Scientist: The target is universal stress protein, with this sequence: MPYHHILVAVDLTEECDPVIHRARELSVSNSAKLSLVHIVEPMAMAFGGDVPMDLSQLQQQQFDQAKERLDRLITKYPELSKEYSHLTYGQPRQEIHHLAKEQECDLIVVGSHGRHGLALLLGSTANDVLHGAPCDVLAVHLVKR

The starting minibinder is: MKKRRYRVRPLDDIEIYFRVSNDGGEVIVESDEPFDVIFSIVDPDDVDESINTVYIDLDEEEQ

Structure prediction before any mutation:
């Protein structure tokens, strides 16, 4: 296994644990650094009924919640650290690629939902990350939706 | 535009199947059991032609 720096991208849901576990296994077997990233997507449209919402307050609340969840996740896994864990705004594909280039990661690990043992390539997060990826990509199968 | 070639294989030693989707010529990877898939960037000119190796070419998207 030739990897030296692994970047795992997670969505901070309960489904991220299988993705992190797989990335940790590879980190140990390759003696590789392990970095983690979560990307908070800007709200493209957020119309709640008759009155437009204040999107900046909602995005700040979303970011603060993500930060809190990320901090708990770092505490849960001793291989993770605040120094190697990243929280950014943006589009997942673009931000994951940018960080992987910047940190010279040679493997990106993402979760992907399959249906009933069906292909993971169509419409998956892994497929989006693959387009233009600067390094290898591992798609970790998430058996539950 | 530029294409990126990937070698596609299951991370674990499991049986997988490949088929082409109806609406775009996309490759679908299937298995009767959960599996993780690794996509390794390879040099288009330096291809291993083993019978257990599948390659895909993806365009770099600018969308």
């Amino acid at each position: 296994m030739p990897y030296h720096h692994i970047l795992v991208a997670v969505d901070l849901t309960e489904e991220c644990d299988p993705v992190i576990h797989r990335a940790r296994e590879l980190s140990v077997s390759n003696s590789a650094k392990l970095s983690l990233v979560h990307i908070v997507e800007p709200m493209a449209m957020a119309f709640g009924g008759d009155v437009p919402m204040d999107l900046s307050q909602l995005q700040q609340q979303q970011f603060d919640q993500a930060k809190e969840r990320l901090d708990r996740l770092i505490t849960k896994y001793p291989e993770l650290s605040k120094e190697y864990s990243h929280l950014t705004y943006g589009q997942p594909r673009q931000e994951i690629h940018h960080l992987a280039k910047e940190q010279e990661c040679d493997l990106i690990v993402v979760g992907s939902h399959g249906r009933h043992g069906l292909a993971l390539l169509l419409g998956s997060t892994a497929n989006d990350v693959l387009h233009g990826a600067p390094c290898d990509v591992l798609a970790v199968h998430l058996v539950k939706r | 535009m530029k294409k990126r070639r990937y070698r596609v294989r299951p991370l674990d030693d499991i049986e997988i199947y490949f088929r082409v989707s109806n609406d775009g010529g996309e490759v679908i990877v299937e298995s009767d059991e959960p599996f993780d898939v690794i996509f390794s960037i390879v040099d288009p000119d330096d291809v291993d032609e083993s019978i257990n190796t599948v390659y895909i070419d993806l365009d770099e998207e600018e969308q």

Colleague: The structures and effects we discuss are computed predictions, not measurements, and real binding may differ.

Scientist: What is your best estimate: does the binder edit E61S strengthen, weaken or preserve binding?

Colleague: Preserves it, by this estimate. The binder's Glu61 sits in a loop and rests against the target's His131. The shorter serine only grazes that histidine and the target's Arg93 and Gly132, so the original contact seems to contribute little. The starting sequence remains our working design.

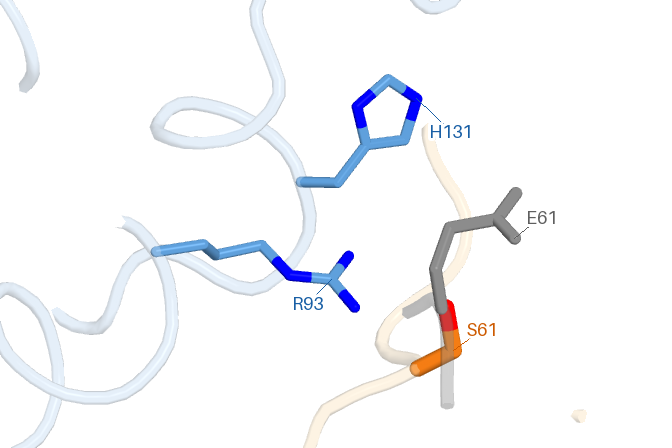
E61S beside target Arg93 and His131, with the old side chain in gray, the new one in orange and target residues in blue. Only one of the repeated predictions is pictured each time, with dashes for its possible hydrogen bonds; the text follows the consensus of the predictions, so the two can differ.

Scientist: What happens to affinity when R4L is introduced into the binder?

Colleague: Predicted affinity holds steady. Arg4, on the binder's first strand, hydrogen-bonds to the backbone of target Ala133. A leucine side chain cannot make that bond and only brushes the alanine, which suggests the bond is dispensable. The working design keeps Arg4.

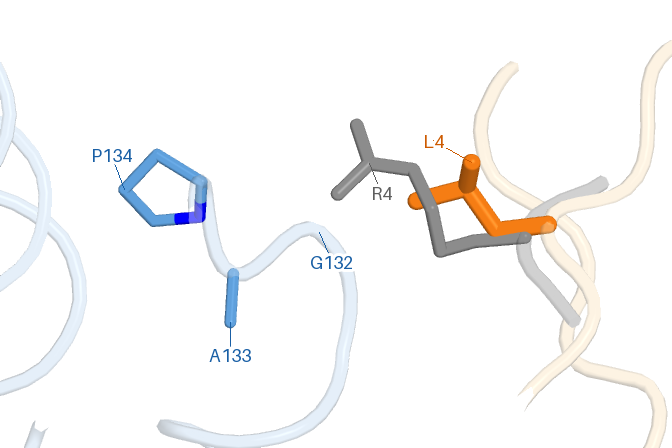
R4L with target Gly132, Ala133 and Pro134.

Scientist: Relative to the working design, is the L58M variant a tighter or a looser binder?

Colleague: Neither; the computed affinity is about the same. Leu58, on the binder's fifth strand, lies against target Leu130. Methionine keeps that hydrophobic contact and also reaches target His131, while binder Glu61 loses its contact with the histidine. One nonpolar side chain appears to stand in for another, and Leu58 stays.

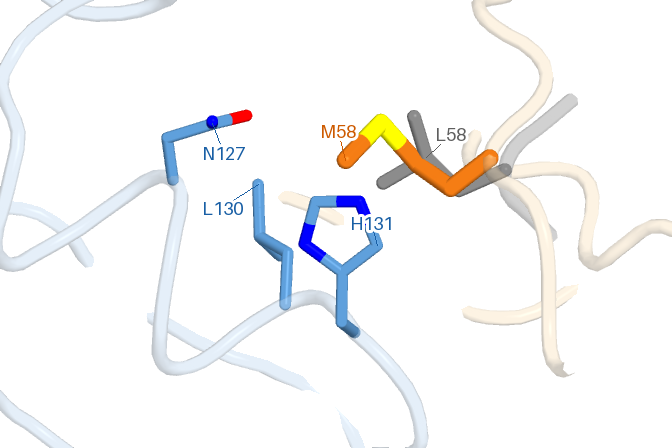
L58M near target Asn127, Leu130 and His131.

Scientist: Is a variant with both D12N and E15K a stronger or weaker binder?

Colleague: Neither, it is predicted to be about on par. Both are binder loop positions. Asp12 forms a salt bridge with target Arg22, whereas Glu15 has no consistent partner on the target. Neutral asparagine would give up that charge pairing, but neither new residue can be placed reliably, so the contacts don't explain the result. Neither edit is kept.

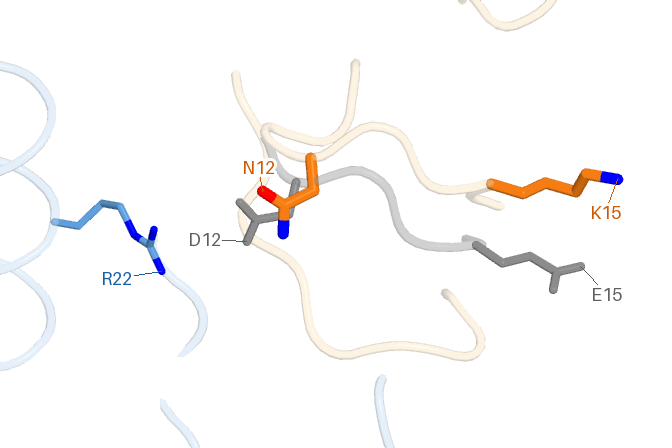
The D12N and E15K edits, shown with target Arg22.

Scientist: Would you expect I38V to strengthen, weaken or preserve binding?

Colleague: I would expect it to preserve binding. Ile38, on the binder's fourth strand, presses against target Leu138. Valine is a carbon smaller and only skims target Tyr3, Val137 and Leu138. Elsewhere, binder Glu62 meets target Arg93 and binder Glu61 leaves target His131. These shifts seem minor or offsetting, and we stay with Ile38.

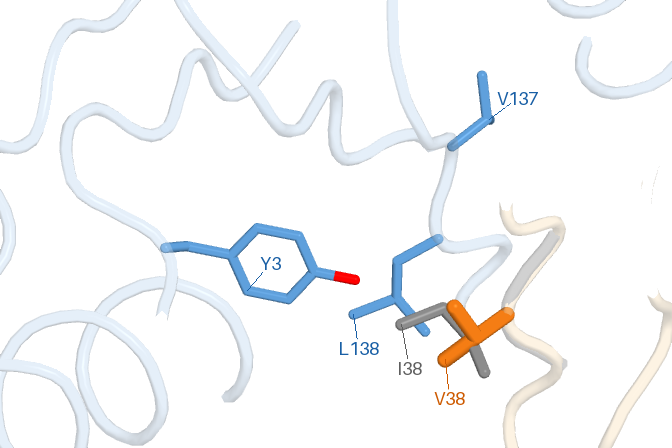
I38V alongside target Tyr3, Val137 and Leu138.

Scientist: How does affinity respond to Q63K?

Colleague: It holds steady in the prediction. Gln63, at the binder's C terminus, has only a glancing contact with target Gln94, and lysine finds no lasting partner. Binder Glu61 again parts from target His131. This tail probably does little at the interface, and the edit is set aside.

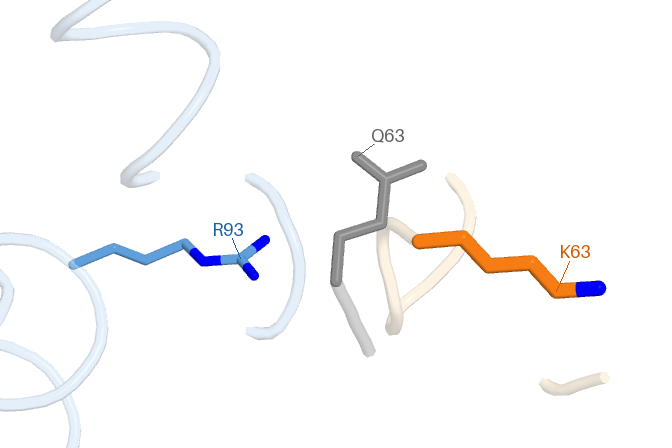
Q63K shown with target Arg93.

Scientist: Does F35G make a tighter or a looser binder than the working design?

Colleague: Looser, as modelled. Phe35 lies in the loop before the binder's fourth strand, with its ring against target Leu120. Glycine removes that hydrophobic surface and makes the backbone more flexible, and either could be costly. The glycine's position is uncertain, so that reasoning rests on the old contact. Phe35 stays.

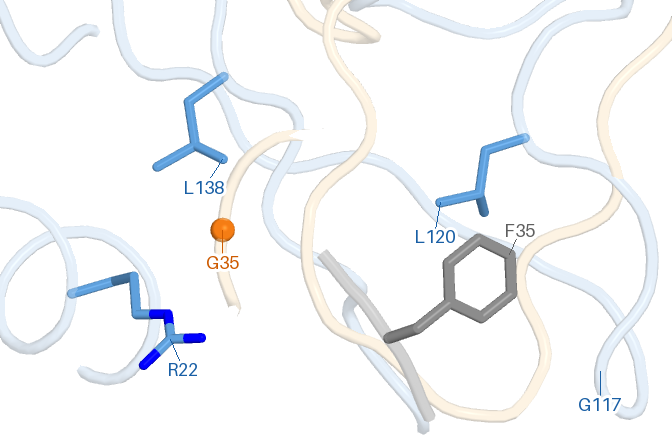
F35G, with the variant laid onto the earlier design's pose, near target Arg22, Gly117, Leu120 and Leu138.

Scientist: Is the I28V variant stronger or weaker than the working design?

Colleague: Neither, its expected binding is about level. Ile28, on the binder's third strand, contacts target Ala119. Valine instead lightly touches target Leu120, and the contact between binder Glu61 and target His131 drops away. Trimming this side chain seems tolerable but brings no advantage, so the edit is not adopted.

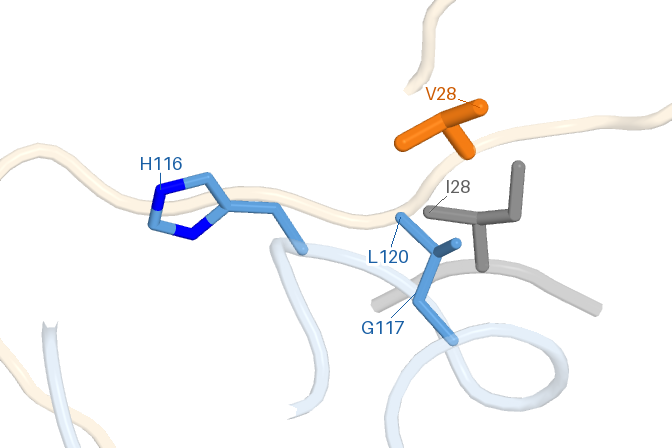
I28V, with the old binder laid onto the new pose, near target His116, Gly117 and Leu120.

Scientist: What is your estimate for I41P and T53V together: is binding strengthened, weakened or preserved?

Colleague: Strengthened, by this estimate. Ile41, on the binder's fourth strand, sits against target Cys135, and its backbone hydrogen-bonds to target Asp136. Proline keeps the cysteine contact but, having no backbone NH, gives up the bond. Binder loop position 53 makes no consistent target contact as either threonine or valine.

Elsewhere, binder Leu11 gains contact with target Leu26 and binder Ile38 with target Asp136, while binder Glu61 leaves target His131. The binder may be seating itself more snugly, though this step cannot tell us which edit is responsible. Both enter the working design.

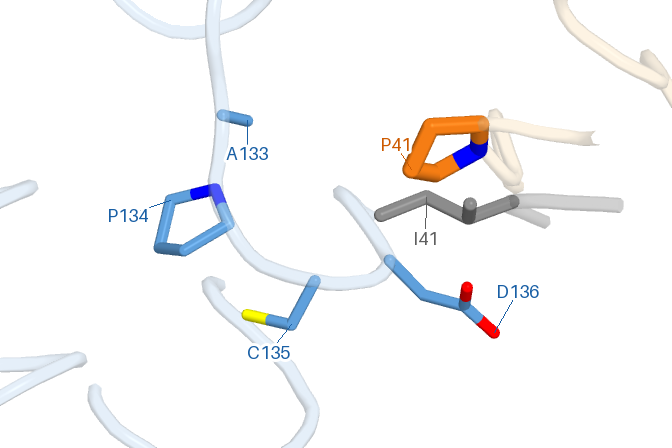
I41P beside target Ala133, Pro134, Cys135 and Asp136.

Scientist: What happens to affinity if D59E is added?

Colleague: Computed affinity stays about where it is. Asp59, on the binder's fifth strand, uses its backbone to hydrogen-bond to target His131. With glutamate, which has the same charge on a longer side chain, only a faint contact with that histidine remains. The bond appears to matter little, and Asp59 is retained.

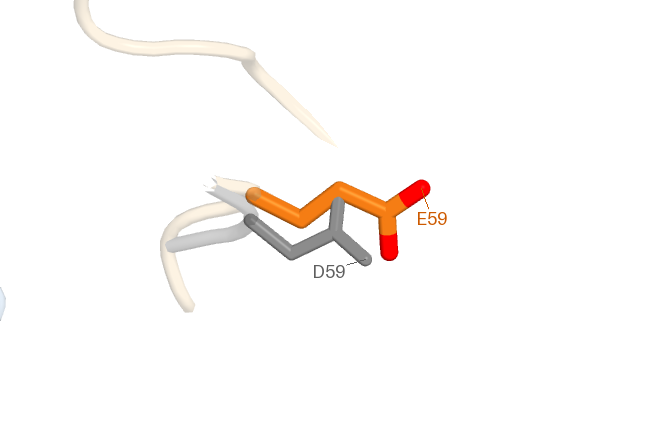
D59E, with no target residue close enough to be drawn.

Scientist: Compared with the working design, is the I28L variant tighter or looser?

Colleague: Much tighter, according to the prediction. In the current working design, Ile28 rests on target Leu121. Leucine touches that residue less, so its own contact doesn't explain the gain. The new interactions are nearby: the backbones of binder Gly25 and Val27 hydrogen-bond to target Asn127, and Val27 also meets target Leu130.

Isoleucine and valine both branch right next to the backbone, whereas leucine branches farther out. That shape may let the third strand settle against the target, although the valine step involves an earlier design. I28L is carried forward.

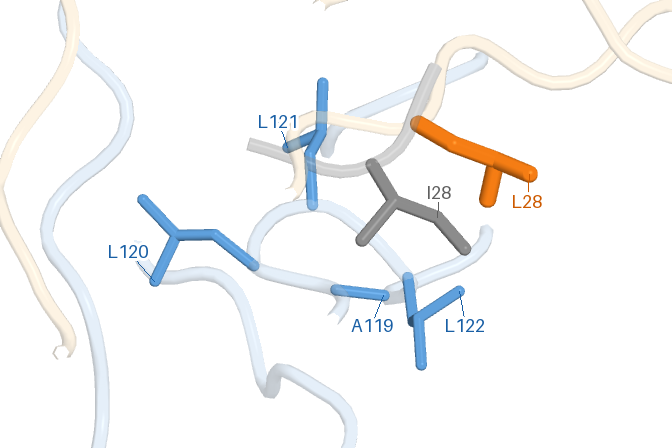
I28L with target Ala119, Leu120, Leu121 and Leu122.

Scientist: Does P34V give a stronger or weaker binder?

Colleague: Stronger, as predicted. Proline and valine at this binder loop position both lean on target His141. With valine, binder Leu28 gains contact with target Ala119. Meanwhile binder Val27 loses contact with target Leu130, and binder Glu60 loses a hydrogen bond to the backbone of target Gly132. Removing proline's constraint may let the loop adjust, but these mixed changes give no clear cause. P34V joins the working design.

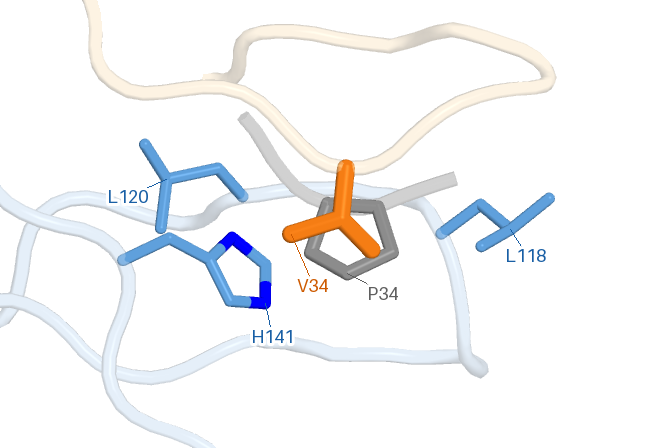
P34V near target Leu118, Leu120 and His141.

Scientist: Could you estimate whether F39H strengthens, weakens or preserves binding?

Colleague: Weakens it greatly, by this estimate. Phe39, on the binder's fourth strand, nestles against target Leu122 and Leu130 while its backbone pairs with that of target Val137. Histidine keeps the pairing and the Leu130 contact, and adds a side-chain hydrogen bond to the Val137 backbone. But it loses Leu122, and binder Leu28 loses target Ala119. A smaller, more polar ring probably suits these leucines poorly, even with the added bond. Phe39 stays.

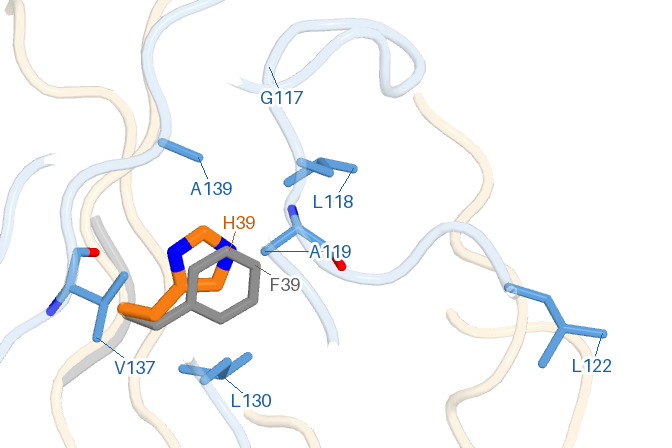
F39H among target residues including Leu122, Leu130, Val137 and Ala139.

Scientist: What does introducing E26R do to affinity?

Colleague: Predicted affinity falls sharply. Glu26, on the binder's third strand, is just within reach of target Arg115, Leu121 and Asn127. Arginine lies against that leucine, while binder Leu28 loses target Ala119. A plausible cause is the charge reversal, since a negative side chain complements target Arg115 and a positive one would repel it. Charges can matter even without close contact. We keep Glu26.

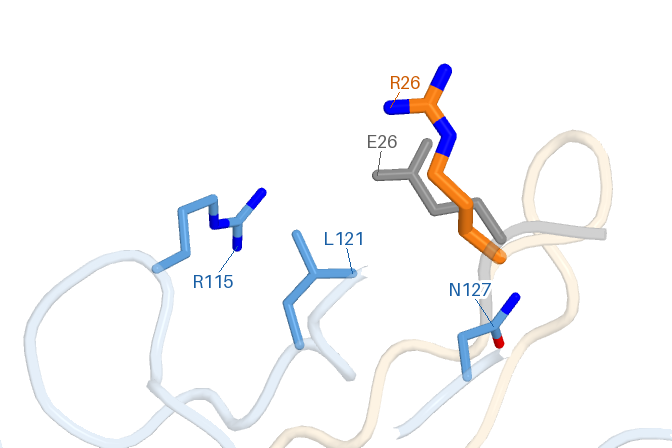
E26R with target Arg115, Leu121 and Asn127.

Scientist: Is the S31M variant tighter or looser than the working design?

Colleague: Neither; the modelled affinities roughly match. Ser31, on the binder's third strand, only grazes target Leu118. Methionine stretches across target Leu118, Leu120 and His141, but binder Leu28 again loses target Ala119. The extra hydrophobic contact may be offset by that loss or by the cost of ordering a flexible side chain. Ser31 remains.

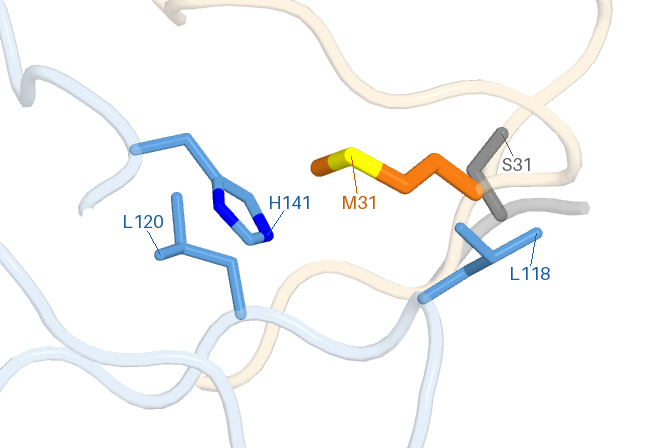
S31M beside target Leu118, Leu120 and His141.

Scientist: And is the L58R variant a stronger or weaker binder?

Colleague: Far weaker, in the prediction. Binder Leu58 now contacts both Leu130 and His131 of the target, whereas arginine leaves them and merely brushes target Gly132. Binder Tyr6 also loses its hydrogen bond to that glycine's backbone. Binder Ile56 takes up contact with target Leu130 and His131, and binder Pro41 with target Asp136, apparently without making up the difference. Since methionine is tolerated in the earlier step, this position seems to need a nonpolar side chain. Leu58 is kept.

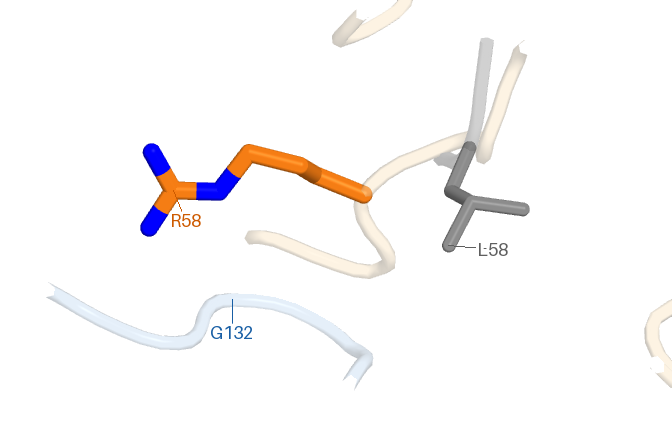
L58R, with the old binder laid onto the new pose, near target Gly132.

Scientist: By your estimate, do V29I and V37T together strengthen, weaken or preserve binding?

Colleague: They are expected to weaken it by a large margin. Val29, on the binder's third strand, pairs backbone to backbone with target Leu120, and Val37, on its fourth, does so with target Ala139. Both pairings survive, while binder Ile38 loses contact with target Asp136, so the contacts explain little of the drop. Isoleucine may crowd its neighbors, or threonine may put a hydroxyl in nonpolar surroundings, but this step cannot separate the two. Neither edit is adopted.

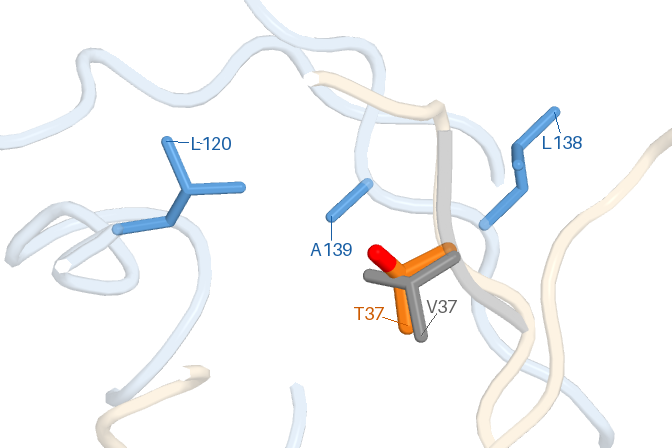
V37T with target Leu120, Leu138 and Ala139.

Scientist: Which design comes out best overall?

Colleague: The one carrying I28L, P34V, I41P and T53V. It is predicted to bind far better than the starting design, and its interface is modelled with confidence. Its sequence is: MKKRRYRVRPLDDIEIYFRVSNDGGEVLVESDEVFDVIFSPVDPDDVDESINVVYIDLDEEEQ

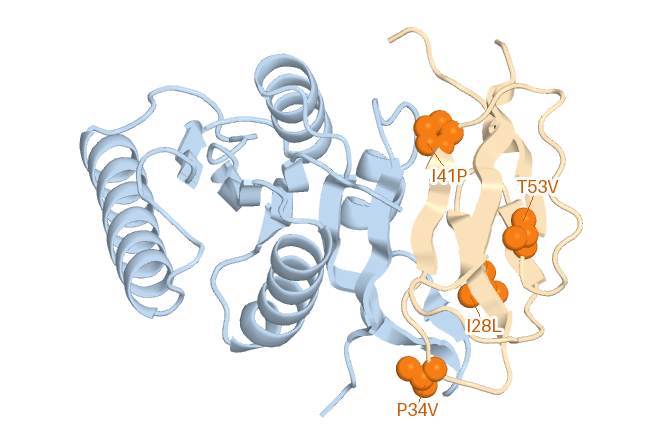
The whole final complex, with the target in pale blue, the binder in pale orange and side chains that differ from the start as orange spheres.

Scientist: So what does this target want from a binder?

Colleague: The predictions favor binder strands that pair with the target's own. Binder Val27 and Val29 bond to the backbones of target Leu122 and Leu120, and binder Val37 and Phe39 to those of target Ala139 and Val137. The binder backbone at Gly25 and Val27 also engages target Asn127.

Around that framework they favor hydrophobic binder side chains: phenylalanine at 39 against target Leu122 and Leu130, leucine or methionine at 58 beside target Leu130 and His131, leucine at 28 by target Ala119 and Leu121, and valine at 34 on target His141. Binder Pro41 and Val53 are supported only as a pair. Acidic binder residues face the target's arginines, with Glu26 near Arg115 and Asp12 and Asp36 at Arg22, though Asp12 appears replaceable.

The predictions argue against histidine at binder position 39, arginine at 26 or 58, glycine in place of Phe35, and V29I combined with V37T, while the tail edits make little difference. They favor keeping the paired strands and their nonpolar fit intact over simply adding contacts.